# Mutating an antibody Fv against a bacterial anti-sigma factor antagonist

Target: MKLNIKNEEGIVSITIEGNLVGSDNNELNTELQKIIDSGMVKLIVNMKNVAQLDSFALGILATSGSEIESRNGKLKFAELQPFVATLFKMMRMNDLFDIYDTYEEALDSFKK

Starting Fv, numbered sequentially along each chain: VH: EVQLVQSGAEVKKPGESLKISCKGSGYIFTYYQIHWVRQAPGQRLEWMGSISAVLSNPAYNQKFKDRFVFSLDTSVSTAYLQISSLKAEDTAVYYCARLEGVAFDYWGQGTTVTVSS VL: DIQMTQSPSSVSASVGDRVTITCSASQGDSDILNWYQQKPGKAPKLLIYHVSSLQSGVPSRFSGSGSGTDFTLTISSLQPEDFATYYCQYVDVPLYTFGGGTKLEIK

Here is the predicted structure of the unmutated complex.
């Protein structure tokens, strides 16, 4: 699993390359915490290249999103593959976070 | 290893209340939903609803919205099912189960509740 | 509301037999269907998730198939430990619906 991180005018975009299972979740958690600790609170997670993730990964994303929200930020998701969208629905992530069909829509949502 | 351990059997009279516990161990409790499932004697499994530490509200099967309350104590990794105003028809085995992905991969041993006068 | 019809309600079979159990959803466009085994006095045990995926530690004689609203559990060669009640579970969030069960008995 690889993380490609960009910062464009205060909006941090994280593109995940590969599945979020097992020990790869530790790297995701570490990188998310670094971004949050640096004061960045407008985040987009692009999931276009993620076919599978386990409940530990979902827990990390939900917990990080709650921390960002407590700092008056937003964690947004884009481009979920069909099975990942099912997992998000199972965890009721749709009730907690904004989910966009495309990265561009997620980006535009911050440019209000 | 993942375990869900439930509180012991209960014998109650109609109108009383009870609270069943379900203690999880061997995993990060707050990352998983706990689901409650009822099985009356000789009957099918019935899904009652779910609770999660990361969600603001429990989800209930409409049949169980009235007298059934789910809660958590995350400091002791424990889920609770509270039943008030017990009726004879509440006689059943009550299970807790953990959701992993799309299915219930670990179940508690069940708590037998008998409501009789 | 989704109704699950599970058939047969009971079946008598011998060790070595092939057994099939079916579940049909009255409606729905979900592809999440799970199978559980329950022995008397015990909690259910997950066998198959997501129609056809075998849970870790479950013998390969168990298999699942289906699509749309119709699903099948197959046990290719019964063993003595397979005599139990089997339940399907259809998941169409936020609802989890169990079938009526199939009791598999020794002939």
């Amino acid at each position: 699993m690889k993380l490609n991180i960009k910062n464009e005018e205060g909006i941090v975009s994280i593109t995940i390359e590969g599945n979020l299972v097992g020990s790869d979740n530790n790297e995701l958690n570490t990188e998310l915490q670094k971004i949050i600790d640096s004061g960045m609170v407008k985040l987009i997670v692009n999931m276009k290249n993620v076919a599978q993730l386990d409940s530990f990964a979902l827990g990390i994303l939900a917990t990080s999103g709650s921390e960002i929200e407590s700092r008056n930020g937003k964690l947004k998701f884009a481009e979920l593959q069909p099975f990942v969208a099912t997992l998000f629905k199972m965890m009721r992530m749709n009730d907690l976070f904004d989910i966009y069909d495309t990265y561009e829509e997620a980006l535009d949502s911050f440019k209000k | 290893e993942v375990q869900l351990v439930q509180s012991g059997a209960e014998v109650k009279k109609p109108g009383e209340s009870l609270k069943i516990s379900c203690k999880g161990s061997g995993y990060i409790f707050t990352y998983y939903q706990i689901h409650w499932v009822r099985q009356a004697p000789g009957q099918r499994l019935e899904w009652m609803g779910s609770i999660s530490a990361v969600l603001s509200n429990p989800a209930y099967n409409q049949k169980f919205k009235d007298r059934f309350v789910f809660s958590l104590d995350t400091s002791v990794s424990t889920a609770y099912l509270q039943i008030s105003s017990l009726k004879a028809e509440d006689t059943a085995v009550y299970y807790c189960a953990r959701l992993e992905g799309v299915a219930f991969d670990y179940w508690g041993q069940g708590t037998t509740v008998t409501v009789s006068s | 509301d989704i109704q699950m019809t599970q058939s047969p309600s009971s079946v008598s079979a011998s060790v070595g037999d092939r057994v099939t159990i079916t579940c049909s959803a009255s409606q729905g466009d979900s592809d999440i269907l799970n199978w559980y085994q329950q022995k008397p006095g015990k909690a259910p045990k997950l066998l198959i998730y997501h129609v056809s995926s075998l849970q870790s530690g479950v013998p390969s004689r168990f298999s699942g198939s289906g699509s749309g609203t119709d699903f099948t559990l197959t046990i290719s060669s019964l063993q003595p430990e397979d005599f139990a009640t089997y339940y399907c579970q259809y998941v169409d969030v936020p609802l989890y619906t169990f079938g009526g069960g199939t009791k598999l008995e020794i002939k």

Every structure here is predicted, and every binding outcome is computed from those structures rather than measured.

## Heavy-chain Y31W, V54I and G101S with light-chain V91I

Heavy-chain Y31 lies against target F56 and G59, and heavy-chain V54 against target A62. Heavy-chain G101 grazes target M90, on which light-chain V91 rests. Where does this variant stand against the template, the best design so far?

It is predicted to be level, so the template stays. W31 keeps only target F56, I54 brushes the target, S101 remains marginal and I91 retains target M90. The extra bulk seems to find little new surface.

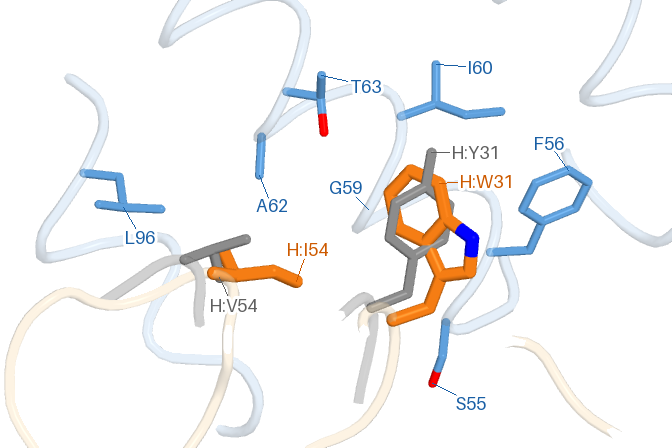
Heavy-chain Y31W and V54I near target F56, G59 and A62, with old side chains gray, new ones orange and target residues blue. Dashes in these pictures mark polar contacts in a single prediction; the text goes by what most predictions agree on, which may be fewer bonds.

## Heavy-chain I28E and Q33N

In CDR-H1, I28 touches target F56, and Q33 hydrogen-bonds to the backbone of target M90. What do these mutations do to binding?

Predicted binding is essentially unaltered, and neither is kept. E28 still meets target F56, while N33 preserves the hydrogen bond and reaches target M91. The shorter amide can apparently do the same job.

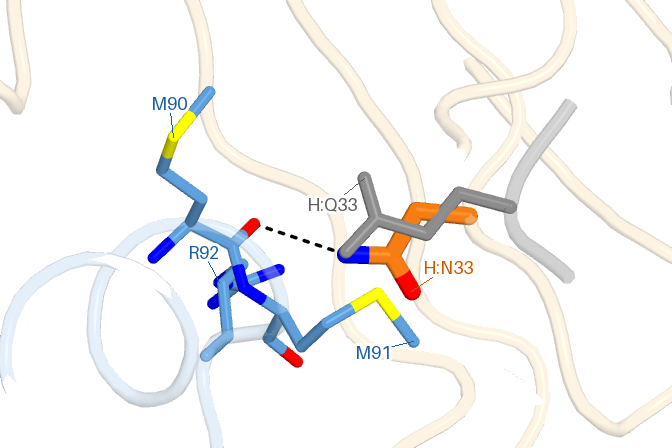
Heavy-chain Q33N beside target M90, M91 and R92.

## Heavy-chain Q33Y, P58A, L99G and E100M

Q33 bonds to target M90, and P58 skims target R92. In CDR-H3, L99 leans on target M90 and E100 hydrogen-bonds to target S55. Does the variant hold on as well as before?

No, it is predicted to hold on far less well, and is dropped. Its placement is too uncertain to read contacts from. Replacing two hydrogen-bonding side chains and removing a leucine could all contribute.

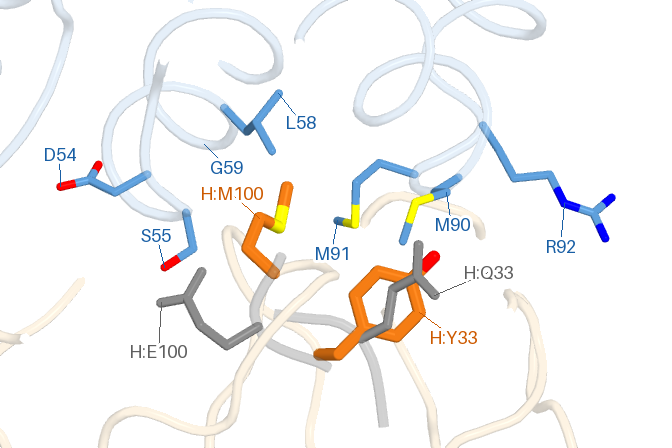
Heavy-chain Q33Y and E100M with target S55, M90 and M91.

## Heavy-chain I28S, A59G and L99F with light-chain Y96F

Heavy-chain I28 meets target F56, and heavy-chain A59 brushes target R92. Heavy-chain L99 and light-chain Y96 both touch target M90. Is this set neutral?

Yes, it is predicted to be neutral, leaving the template unchanged. S28, G59 and F99 keep their predecessors' contacts, while light-chain F96 and heavy-chain V102 lose target M90. That methionine has several partners, which may cushion the loss.

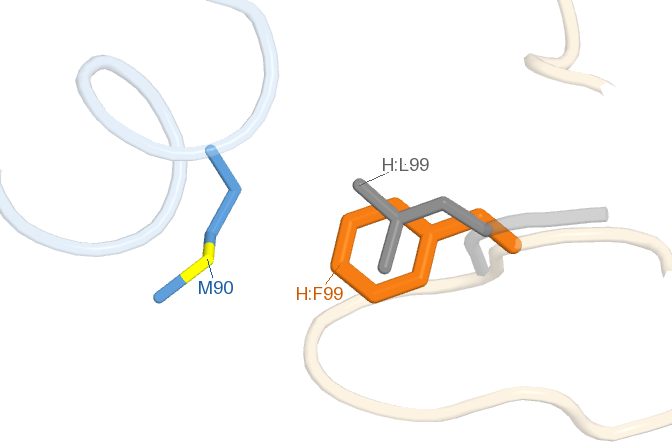
Heavy-chain L99F beside target M90.

## Heavy-chain Q33D with light-chain V93G

Q33 bonds to the backbone of target M90, and V93, in CDR-L3, covers target K89 and M90. Is the variant predicted to bind more strongly?

No, it is predicted to bind more weakly, and is set aside. D33 touches target M91 but loses the hydrogen bond, G93 only grazes target M90, and CDR-H2 contacts shift. Aspartate cannot donate to a backbone carbonyl and glycine offers no side chain, so either may be responsible.

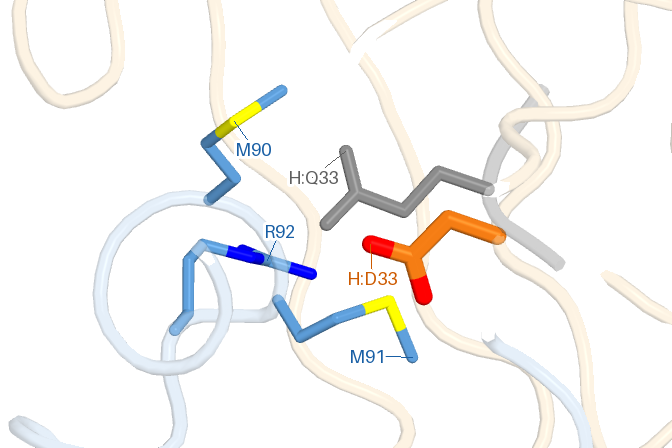
Heavy-chain Q33D near target M90, M91 and R92.

## Heavy-chain V102H

V102, in CDR-H3, sits against target F83 and M90. Can histidine here be regarded as beneficial?

No, it is predicted to be strongly detrimental, and valine stays. The variant finds no reliable position on the target. A larger, polar ring probably fits poorly between these hydrophobic side chains.

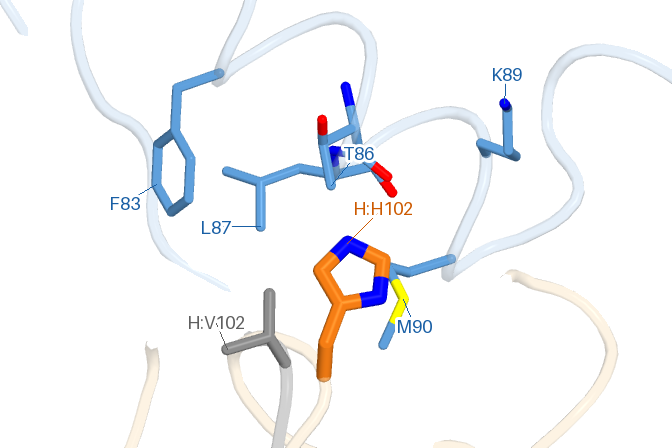
Heavy-chain V102H laid onto the template's pose, near target F83, L87 and M90.

## Heavy-chain Q33I

Q33 supplies a hydrogen bond to the backbone of target M90. Where does the isoleucine variant stand?

It is predicted to be ahead, and becomes the template. I33 gives up that bond and nestles against target M91. Heavy-chain G101 gains a backbone hydrogen bond to target S55, while heavy-chain L55 loses target L96. The polar N33 and D33 also reached target M91, so the advantage probably lies in meeting methionine with a nonpolar side chain.

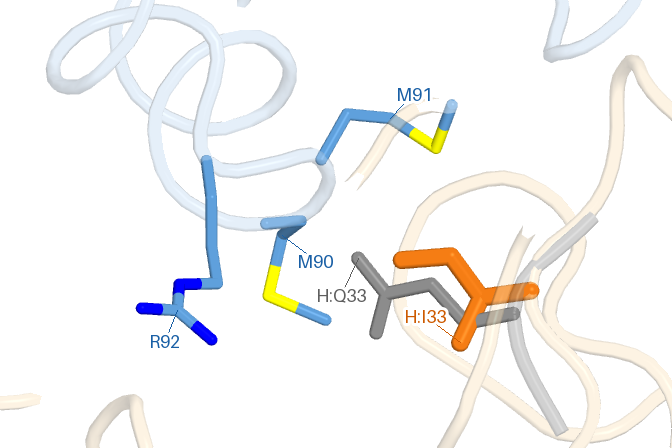
Heavy-chain Q33I with target M90, M91 and R92.

## Heavy-chain Y31N

Y31 now spans target F56, G59 and I60. What follows for binding when it becomes asparagine?

Predicted binding is about the same, and tyrosine stays. N31 makes only glancing contacts, but heavy-chain I33 gains target R92 and heavy-chain L55 recovers target L96. The ring may be dispensable, or those gains may offset its loss.

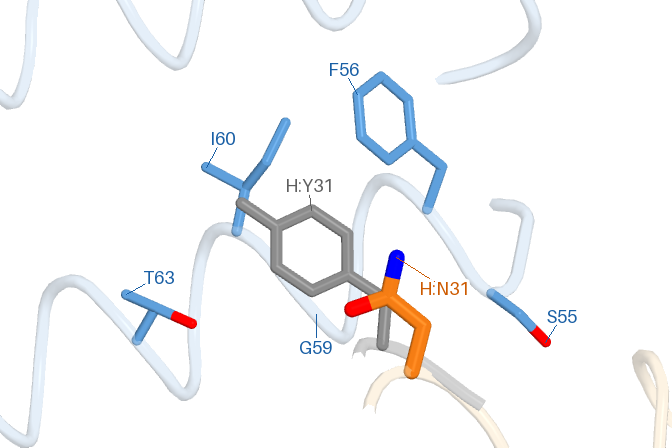
Heavy-chain Y31N beside target F56, G59 and I60.

## Heavy-chain V102L

V102 bridges target F83 and M90. Does the leucine variant hold on as well?

No, its predicted hold is far weaker, and it is discarded. L102 meets target T86, L87 and M90 but leaves F83. Heavy-chain L99 loses target M90, and heavy-chain G101 loses its bond to target S55. Alongside the histidine result, this suggests a tight size limit that hydrophobicity cannot overcome.

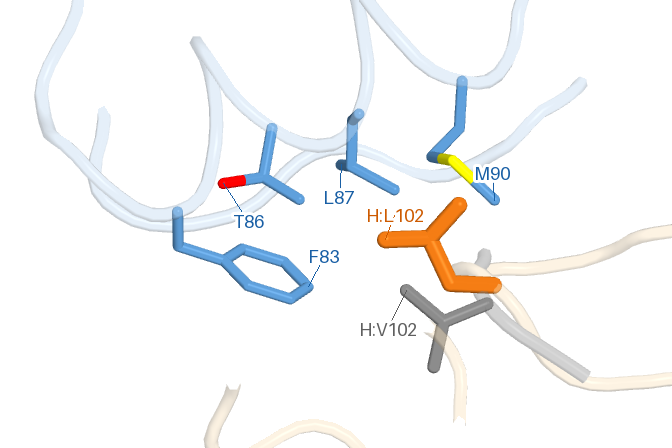
Heavy-chain V102L among target F83, T86, L87 and M90.

## Heavy-chain I33L, S52W and E100D with light-chain V91I

Heavy-chain I33 touches target M91, heavy-chain S52 in CDR-H2 has no lasting contact, and heavy-chain E100 bonds to the backbone of target S55. Light-chain V91 rests on target M90. Is this combination neutral?

No, it is predicted to be beneficial, and all four mutations enter the template. W52 reaches target A62, M91 and L96, and heavy-chain L55 gains target D95 and L96. L33, D100 and I91 keep their partners, while light-chain Y96 loosens from target M90. Tryptophan covering a hydrophobic patch is a plausible cause, though this trial does not isolate it.

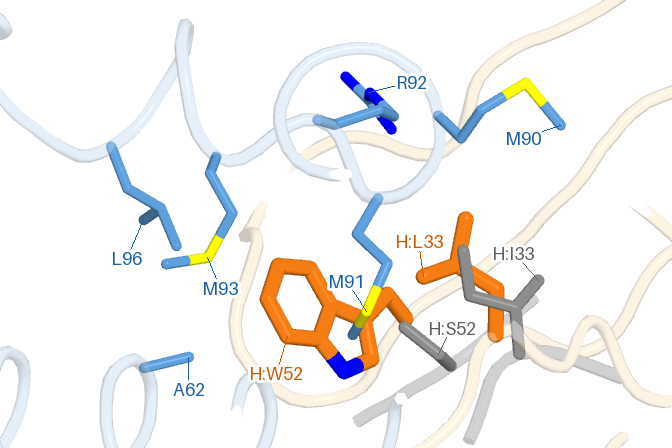
Heavy-chain S52W and I33L with target A62, M91 and L96.

## Heavy-chain G101N with light-chain Y96N

The backbone of G101 bonds to target S55, and Y96 now just skims target M90. Is stronger binding expected?

No, predicted binding is comparable, so the template stands. N101 keeps the bond, which needs no particular side chain. N96 has no steady contact, but there was probably little left to lose.

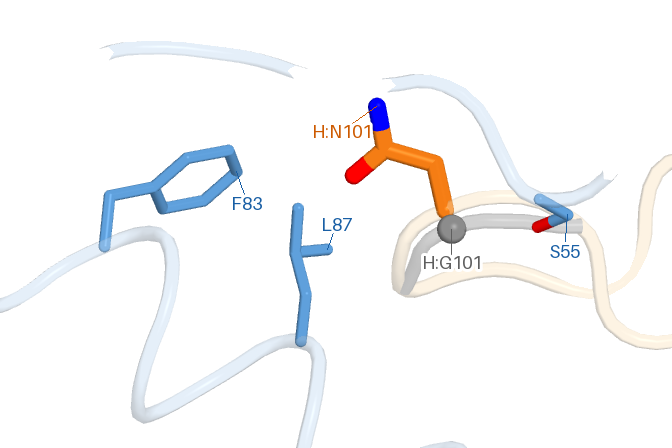
Heavy-chain G101N near target S55, F83 and L87.

## Light-chain H50I

H50, in CDR-L2, lies against target F83. Does isoleucine help engagement?

No, it is predicted to be inconsequential, and is not kept. I50 touches the same phenylalanine, suggesting that this contact does not depend on histidine's ring or polarity.

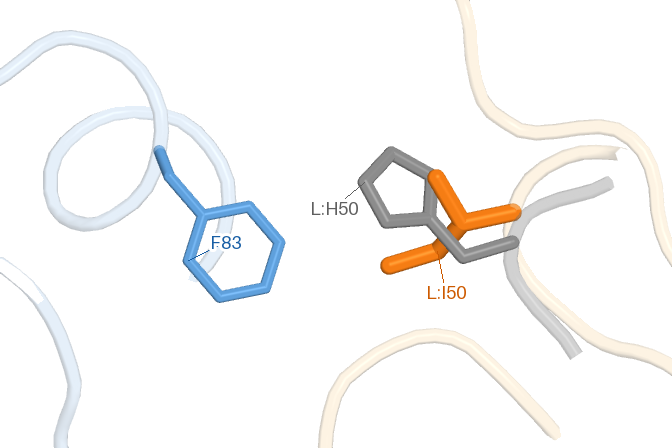
Light-chain H50I beside target F83.

## Heavy-chain Y31W, W52S, A59R and D100V

Y31 spans target F56, G59, I60 and T63, and W52 covers target A62, M91 and L96. A59 brushes target R92, and D100 bonds to target S55. Where does this variant stand?

It is predicted to be far behind, and the template remains. W31 keeps only target F56, S52 abandons the hydrophobic patch and V100 loses the hydrogen bond. R59 forms a salt bridge with target D95 but sits close to the like-charged target R92. The losses at 52 and 100 are likely causes, although the mutations cannot be separated.

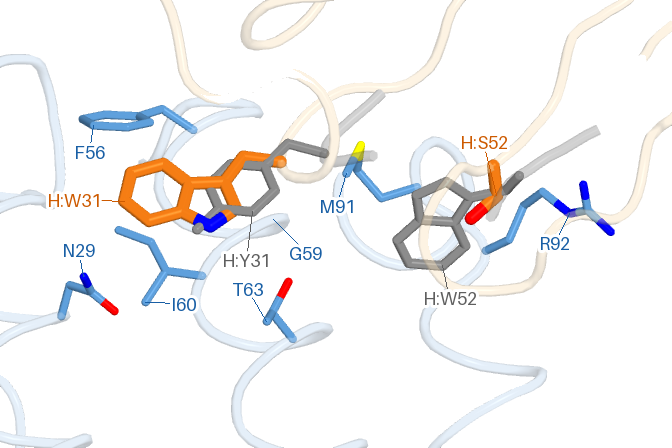
Heavy-chain Y31W and W52S with target F56, G59, M91 and R92.

## Heavy-chain Y32H and V54L

Y32 rests on target S55, and V54 on target A62 and L96. What is the consequence for binding?

Predicted binding is enhanced, and the pair joins the template. H32 only grazes target S55, while L54 adds target T63. Heavy-chain W52 gains target R92, and heavy-chain Y31 loses target I60. Leucine's longer reach along the helix may help, but the histidine could also contribute.

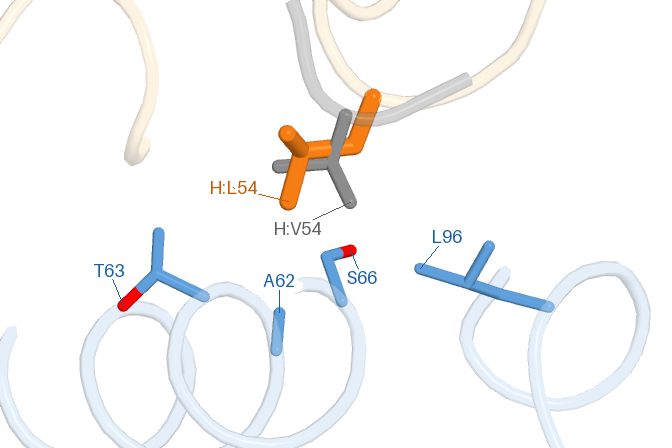
Heavy-chain V54L with target A62, T63 and L96.

## Heavy-chain L33R, W52F, L54Y and G101D

L33 touches target M91 and R92, and W52 covers both plus target A62 and L96. L54 meets target A62, T63 and L96, while G101 skims target S55, L87 and M90. Does the variant hold on as well?

Yes, about as well in the prediction, so the template is retained. R33 bonds to the backbone of target M91 but approaches the positive target R92. Y54 bonds to target T63 and reaches target S66. Both F52 and Y54 lose target L96, and D101 stays marginal. New hydrogen bonds may balance lost packing and charge repulsion.

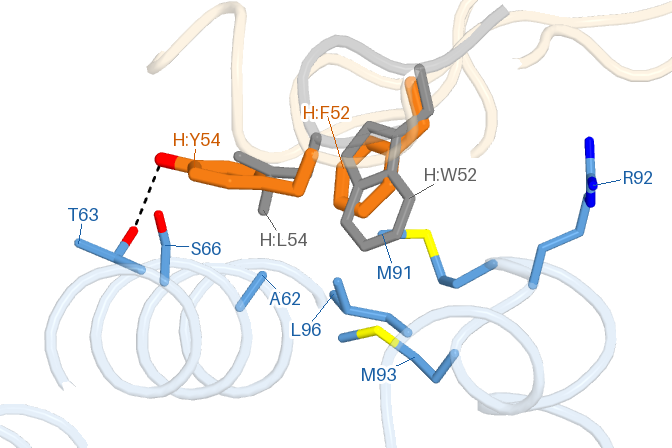
Heavy-chain L54Y and W52F near target A62, T63, S66, M91 and L96.

## What this target wants from a binder

The best design carries heavy-chain Y32H, Q33L, S52W, V54L and E100D with light-chain V91I. It is predicted to bind far better than the starting Fv, with a confidently modelled interface.

Final sequence: VH: EVQLVQSGAEVKKPGESLKISCKGSGYIFTYHLIHWVRQAPGQRLEWMGSIWALLSNPAYNQKFKDRFVFSLDTSVSTAYLQISSLKAEDTAVYYCARLDGVAFDYWGQGTTVTVSS VL: DIQMTQSPSSVSASVGDRVTITCSASQGDSDILNWYQQKPGKAPKLLIYHVSSLQSGVPSRFSGSGSGTDFTLTISSLQPEDFATYYCQYIDVPLYTFGGGTKLEIK

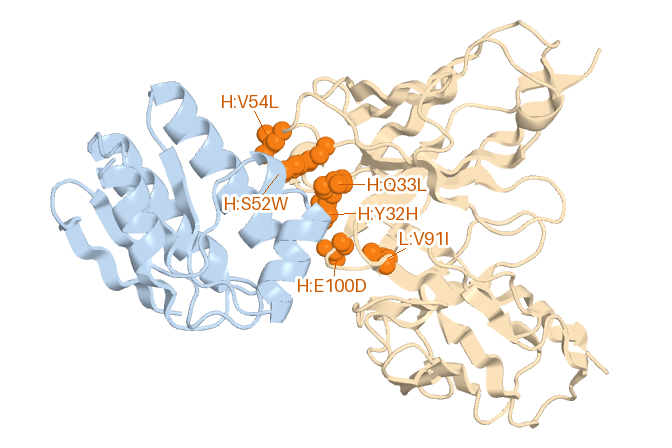
The whole final complex, with the target pale blue, the binder pale orange and side chains that differ from the start as orange spheres.

The predictions favor hydrophobic cover over the target's helical face. Target M90 is surrounded by heavy-chain L99 and V102 and light-chain I91 and V93. Target M91 suits an aliphatic residue at heavy-chain 33, the only gain shown by a single mutation. An aromatic at heavy-chain 52 and leucine at heavy-chain 54, each adopted with other mutations, cover the patch around target A62 and L96.

The favored designs also keep hydrogen bonds from heavy-chain D100 to target S55 and from the backbone of heavy-chain N57 to target R92. Heavy-chain 28, 31 and 101 and light-chain 50 and 96 appear more permissive.

Above all, the predictions argue against enlarging heavy-chain V102, which fits against target F83 and M90. Less certainly, because these mutations came in groups, they disfavor a nonpolar residue at heavy-chain 100, aspartate or tyrosine at heavy-chain 33, and stripping side-chain bulk from heavy-chain 52, heavy-chain 99 or light-chain 93.